# Reading a nanobody's interface with a DUF4286 protein

The target is a DUF4286 domain-containing protein from Flavobacteriales, and the sequence shown may be one domain of it.

Target sequence: MIYYNVTINIDQTVEQTWLSWMQNKHIAEVLATGLFQQARMVKIKTDQADGSTSYAVQYTADSMDDLDQYYREHAPRLREEGLQLFGDKMLAFRTELEHISDHYPQK

The binder is a 115-residue nanobody (VHH), numbered sequentially along its chain rather than by an antibody scheme.

Starting binder sequence: EVQLVESGGGLVQAGESLRLSCAASGSSLPILAAGWYRQPPGKQREGVAAIDNRGETNYAESVKGRFAISKANAKNTVYLQMNSLRPEDTAVYYCKVAIGVIWYWGQGTQVTVSS

The target's site centres on strands carrying N9, L91, F93, R94 and E96. It is bordered by a loop stretch containing T46, Q48 and D50, and by helical residues Y71, R79 and L83.

All the structures and effects described here come from computation, not measurement. Each trial changes the parent sequence, meaning the best design up to that point, and is compared with it.

## 1. R54F

Should R54F be avoided? No, it is predicted to boost binding. In CDR2, the binder's R54 lies against target Y71 and R94 and forms a salt bridge with target E96. Phenylalanine gives up that bridge but packs against all three. A neutral ring plausibly suits these long and aromatic side chains, and it removes a positive charge beside target R94. The change joins the parent sequence.

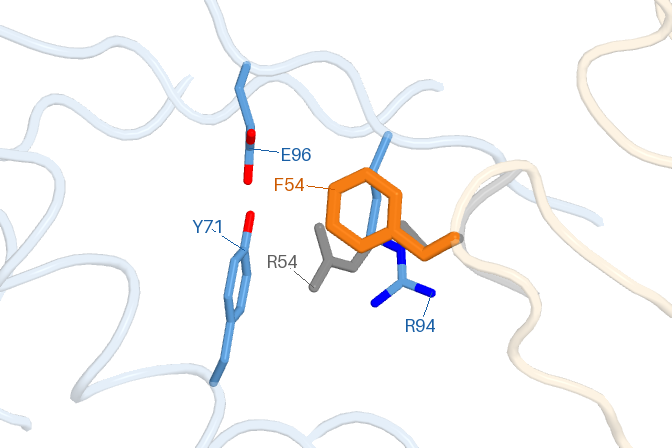
R54F, with the old side chain in gray, the new one in orange, and target Y71, R94 and E96 in blue. Throughout, dashed lines are the polar contacts of just the one model drawn; a bond that most other predictions lack is treated as absent in the text.

## 2. W103Y

Is predicted binding lower or higher after W103Y? Higher. Both CDR3 side chains rest on target N9, L91 and F93, and the backbone hydrogen bond to target Q48 stays. Tyrosine trades a hydrogen bond with target S54 for one with the backbone of target L91, which may anchor the loop better. This change is also carried forward.

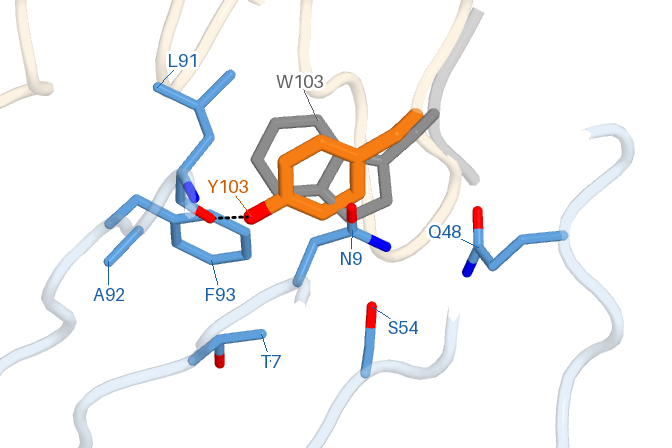
W103Y among target N9, Q48, S54, L91 and F93.

## 3. L32Q/A98G/I102R

Does L32Q/A98G/I102R help or hurt? Neither, according to the prediction. Binder Q32 in CDR1 still meets target F93, while G98 in CDR3 loses alanine's contact with it. Binder R102 keeps isoleucine's packing on target T46 and adds a hydrogen bond to the backbone of target D47. Gains and losses may cancel, and the parent sequence stays.

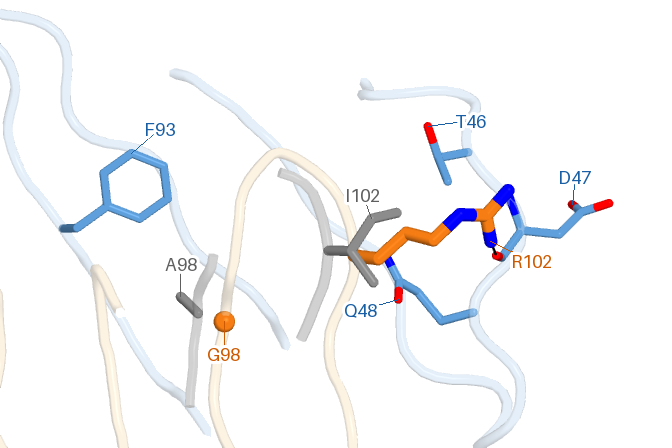
I102R and A98G with target T46, D47, Q48 and F93.

## 4. G35Y

Is G35Y expected to be beneficial, detrimental or neutral? Strongly detrimental. The binder's G35, in CDR1, only grazes target L91. Tyrosine packs against it, but binder Y103 loses its hydrogen bond to that residue's backbone. The likely lesson is that a large ring crowds this spot, so the added contact comes at a cost. The change is dropped.

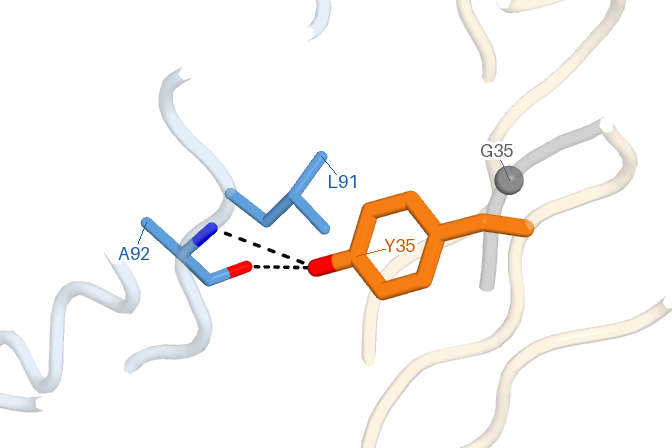
G35Y beside target L91 and A92.

## 5. P30G

Is P30G a change to avoid? Not necessarily; it is predicted to be neutral. Neither proline nor glycine at this CDR1 position makes a lasting contact with the target, which may explain the tolerance. The parent sequence keeps proline.

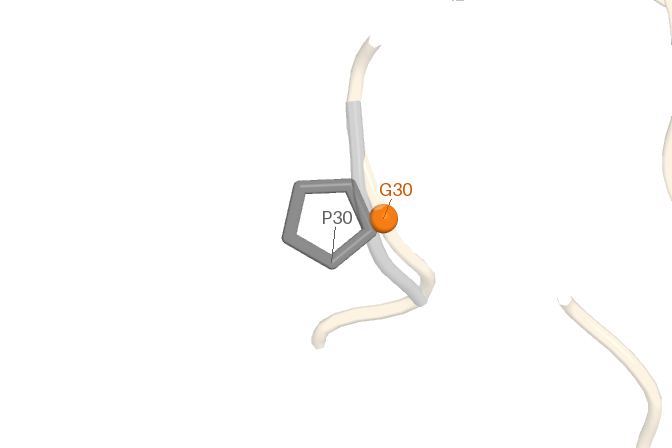
P30G, with no target residue near enough to be drawn.

## 6. G35R/D52I/Y103F

Does modelled binding rise or fall with G35R/D52I/Y103F? It falls sharply. Binder R35 gains packing on target D88 and L91 and hydrogen bonds to the backbone of target G87 and M90. However, I52 in CDR2 forfeits aspartate's salt bridge with target R94, and F103 lacks the hydroxyl that bonded to the backbone of target L91. Binder V101 also loses hold of target T46 and Q48. No single change can be blamed, and none is kept.

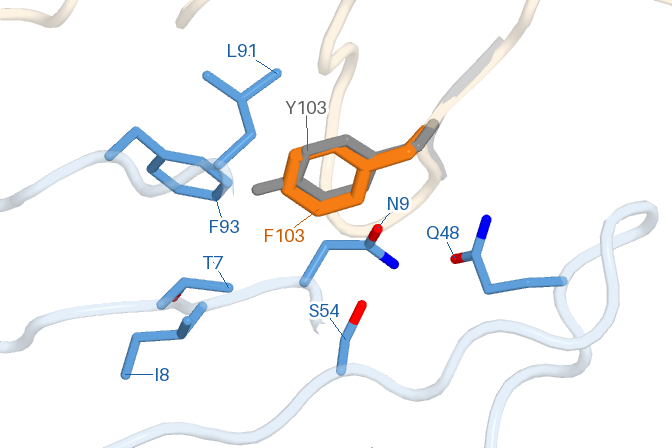
Y103F with target N9, Q48, L91 and F93.

## 7. G100T

Does G100T help or hurt predicted binding? It hurts. Both residues at this CDR3 position merely brush target F93, so their own contacts do not explain the result. The neighbouring binder V101 loses its packing on target T46, suggesting that glycine may permit a useful loop shape. Glycine stays.

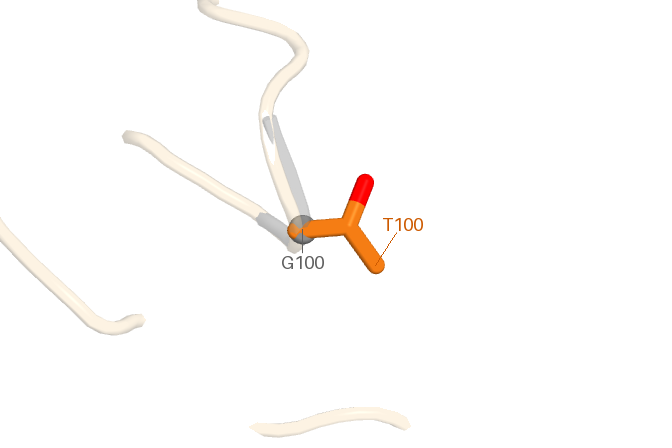
G100T, with no target residue close enough to appear.

## 8. Y103T

Would you expect Y103T to be beneficial, detrimental or neutral? It is predicted to be neutral. Threonine loses the ring's contacts with target L91 and F93 but still touches target N9. It also adds a side-chain hydrogen bond to target Q48 alongside the backbone one, which may make up for the lost packing. The parent sequence retains tyrosine.

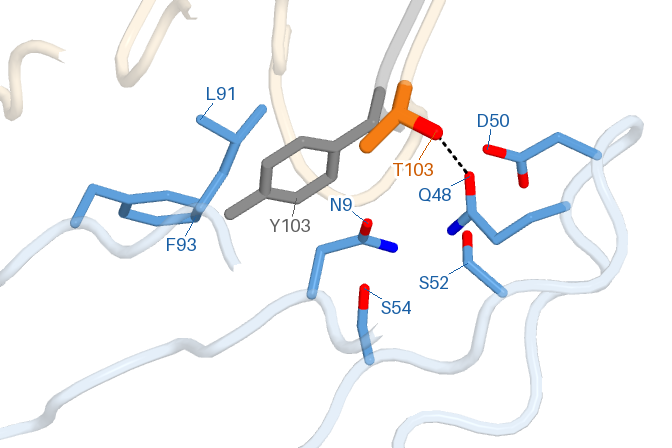
Y103T with target N9, Q48, L91 and F93.

## 9. A34N/N58D/Y103A

Should A34N/N58D/Y103A be avoided? Yes, predicted binding drops steeply. Binder position 34 in CDR1 hardly reaches target L91 either way. In CDR2, D58 still packs on target L83 but brings a negative charge close to target E80. Binder A103 loses target L91 and F93 without gaining threonine's extra hydrogen bond. Repulsion and lost contacts could both contribute, and the set is discarded.

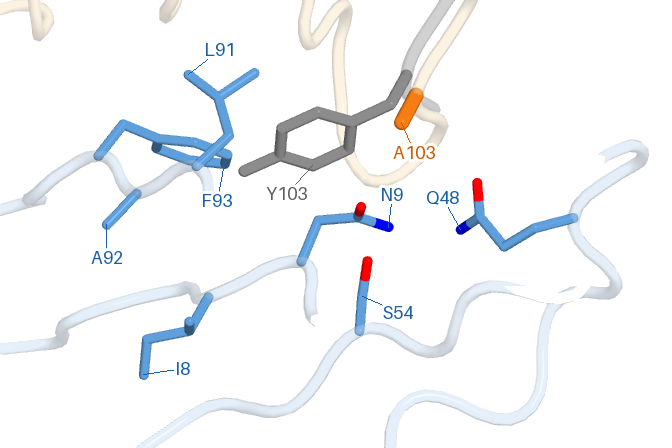
Y103A with target N9, Q48, L91 and F93.

## 10. L32V/N53E/K96H

Is expected binding lower or higher after L32V/N53E/K96H? Much lower, and no reliable bound arrangement emerges. In the parent sequence, binder L32 and N53 touch target F93, and N53 bonds to the backbone of target R94. Binder K96, in CDR3, bonds to target N9 and packs on target L91. Without trustworthy new contacts, the cause remains open. The changes are dropped.

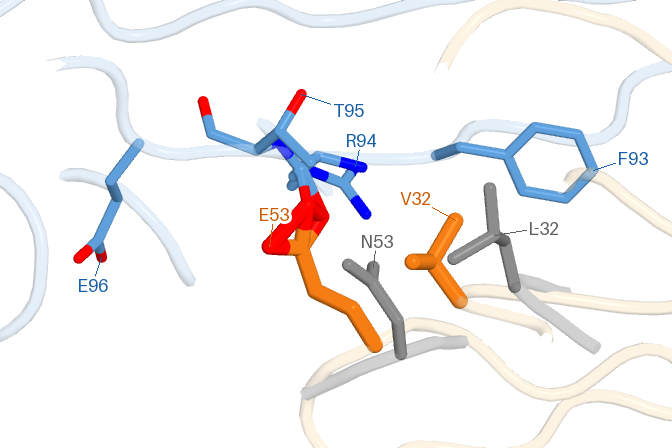
N53E and L32V with target F93, R94, T95 and E96.

## 11. G35A/N53D/K96Y

Does G35A/N53D/K96Y help or hurt? It hurts predicted binding badly, again leaving the binder's placement uncertain. Like the previous trial, it replaces binder N53 and K96, which bond to target R94 and N9 respectively. That hints that at least one matters, but neither is tested alone and G35A may contribute. The parent sequence stands.

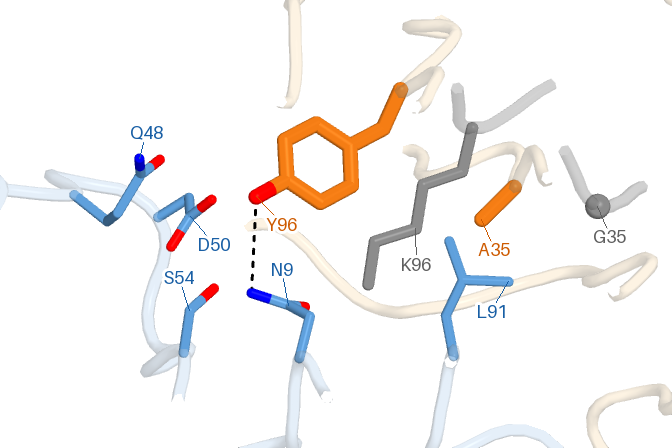
K96Y and G35A with target N9, Q48, D50 and L91.

## 12. L29G

Is L29G beneficial, detrimental or neutral in the prediction? Neutral. This CDR1 position has no persistent target contact before or after, so removing the leucine side chain apparently costs the interface little. The parent sequence is unchanged.

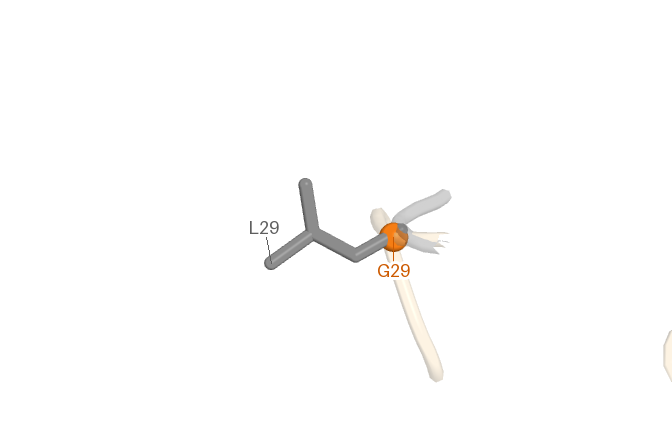
L29G, with no target residue within drawing range.

## 13. Y103L

Is Y103L best avoided? Yes, it is predicted to weaken binding. Leucine packs on target N9 and Q48 and keeps the backbone hydrogen bond, but loses target L91 and F93. Threonine loses those too without a penalty, so the difference may be that leucine offers no side-chain hydrogen bond in return. Tyrosine stays.

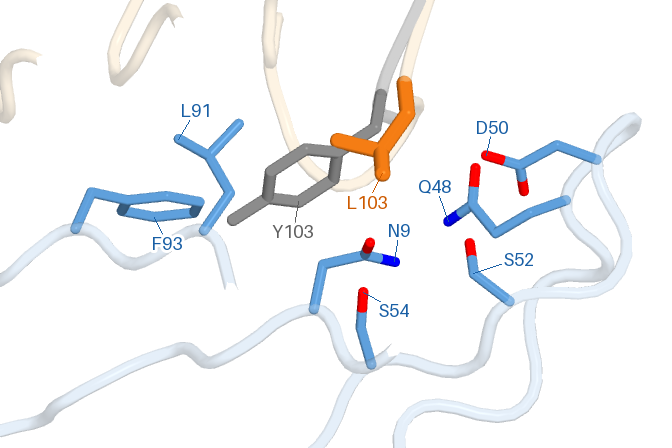
Y103L with target N9, Q48, L91 and F93.

## 14. F54I

Does computed binding go up or down with F54I? Down. The binder's phenylalanine spans target Y71, R94 and E96, whereas isoleucine scarcely reaches R94. Hydrophobic character alone seems insufficient here, and the ring's reach and flat face probably matter. Phenylalanine is retained.

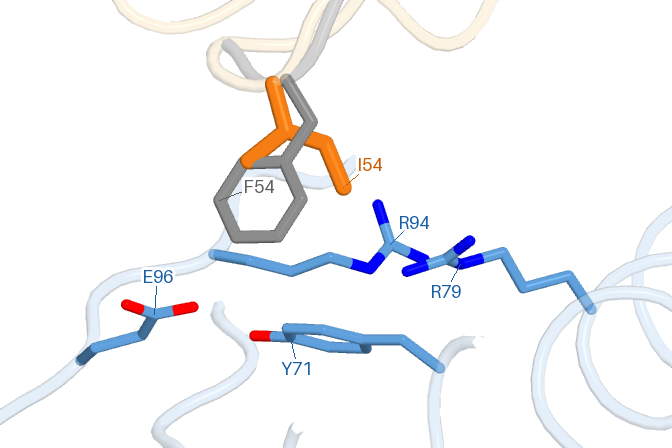
F54I with target Y71, R79, R94 and E96.

## 15. V101T

Does V101T help or hurt? Neither; predicted binding is about the same. Threonine resembles valine in shape and preserves this CDR3 position's packing on target I44 and T46 and its backbone bond to target Q48. Its new hydrogen bond to target T46 may only repay the cost of taking a hydroxyl away from water. The change is not adopted.

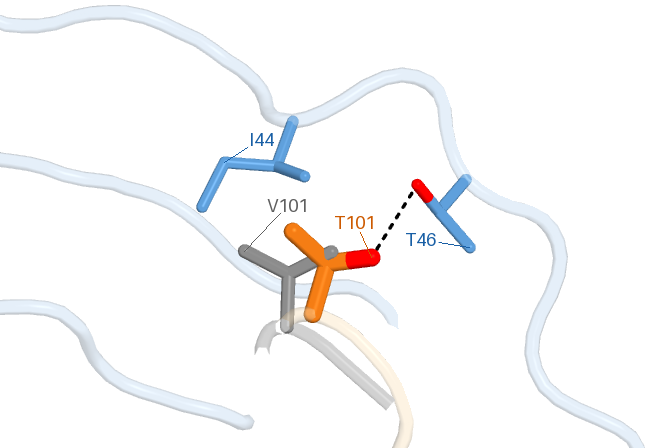
V101T beside target I44 and T46.

## 16. L29G/E56D/V101I

Is L29G/E56D/V101I predicted to be beneficial, detrimental or neutral? Beneficial. In CDR2, binder E56 forms a salt bridge with target R79, while the shorter D56 bridges both R79 and R94. Binder I101 keeps its contacts with target T46 and Q48, though not I44. Binder G29 makes no steady contact and is neutral on its own. The extra salt bridge is a plausible cause, but E56D and V101I are not separated. All three changes enter the parent sequence.

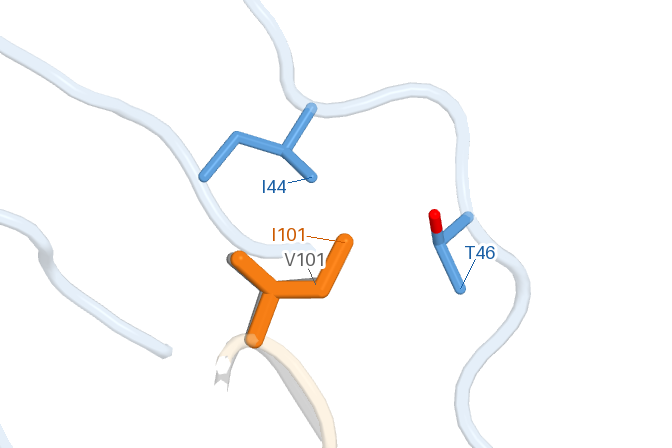
V101I beside target I44 and T46.

## 17. K96Q/A98G/Y103V

Should K96Q/A98G/Y103V be avoided? Yes, modelled binding falls a long way, and the binder shifts on the target. Binder Q96 still meets target N9 and L91 but loses lysine's salt bridge with target D50. Binder G98 all but leaves target F93, and V103 keeps only that residue among tyrosine's partners. Farther off, binder F54 and D56 both let go of target R94. Weakening several CDR3 anchors together may allow the slip. The set is rejected.

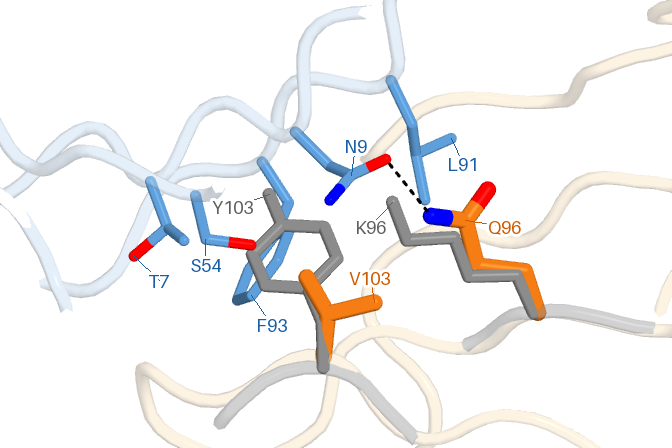
Y103V and K96Q, with the old binder laid onto the new pose, near target N9, L91 and F93.

## 18. I102S

Is predicted binding lower or higher after I102S? Lower. The binder's isoleucine rests on target T46, while serine loses that contact and only skims target Q48. The adjacent binder Y103 also comes off target F93. Since arginine keeps the T46 contact in trial 3, side-chain size may matter more here than hydrophobicity. Isoleucine stays.

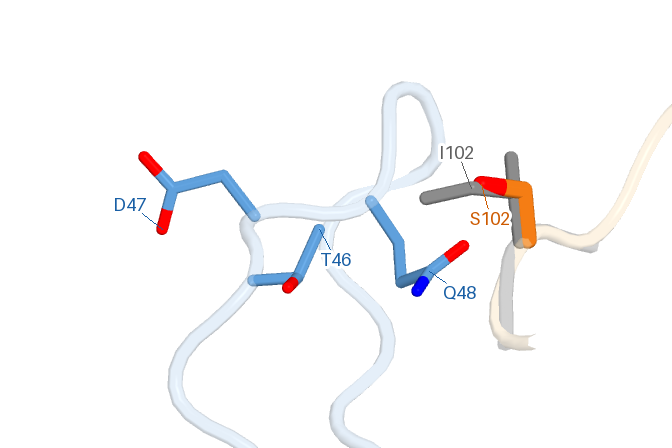
I102S with target T46, D47 and Q48.

## 19. L32M/D52Y/I102A

Does L32M/D52Y/I102A help or hurt? It hurts predicted binding greatly. Binder M32 preserves the contact with target F93, but Y52 exchanges the salt bridge to target R94 for packing on target A92. Binder A102, like serine, loses target T46. Both losses echo earlier trials, though their shares cannot be separated. The parent sequence is kept.

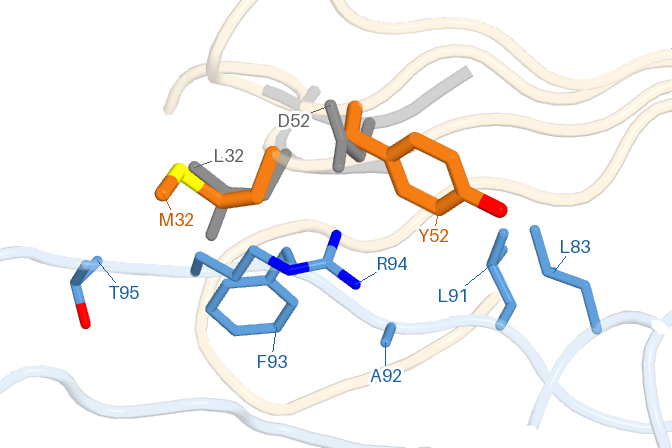
D52Y and L32M with target L91, A92, F93 and R94.

## The resulting design

The best design comes from trial 16 and carries L29G/R54F/E56D/V101I/W103Y. It is predicted to bind far better than the starting nanobody, and its modelled interface is confident.

Final binder sequence: EVQLVESGGGLVQAGESLRLSCAASGSSGPILAAGWYRQPPGKQREGVAAIDNFGDTNYAESVKGRFAISKANAKNTVYLQMNSLRPEDTAVYYCKVAIGIIYYWGQGTQVTVSS

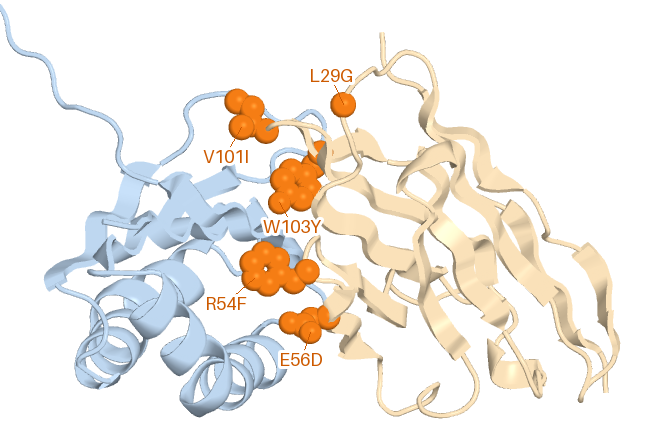
The whole final complex, with the target in pale blue, the binder in pale orange, and side chains that differ from the start as orange spheres.

## What this target wants from a binder

Around target R94, the predictions favor an aromatic ring flanked by acids. Binder F54 covers target Y71, R94 and E96, D52 pairs with R94, and D56 reaches both R79 and R94. Binder N53 adds a hydrogen bond to the R94 backbone. The support for F54 is direct, while that for the other three comes from combined changes.

At target N9, L91 and F93, they favor tyrosine at binder position 103, combining packing with a hydrogen bond, although threonine is tolerated. Binder L32, A33 and A98 complete the packing on F93. Along the target's loop, the favored design has lysine at binder position 96 and framework W105 facing D50, with sizeable side chains at 101 and 102 against T46.

The predictions argue against tyrosine at binder position 35, threonine at 100, isoleucine at 54, serine at 102 and leucine at 103. With less certainty, they also discourage replacing binder D52, N53 or K96, or placing an acid at 58 near target E80. Binder positions 29 and 30 each accept glycine with little predicted effect.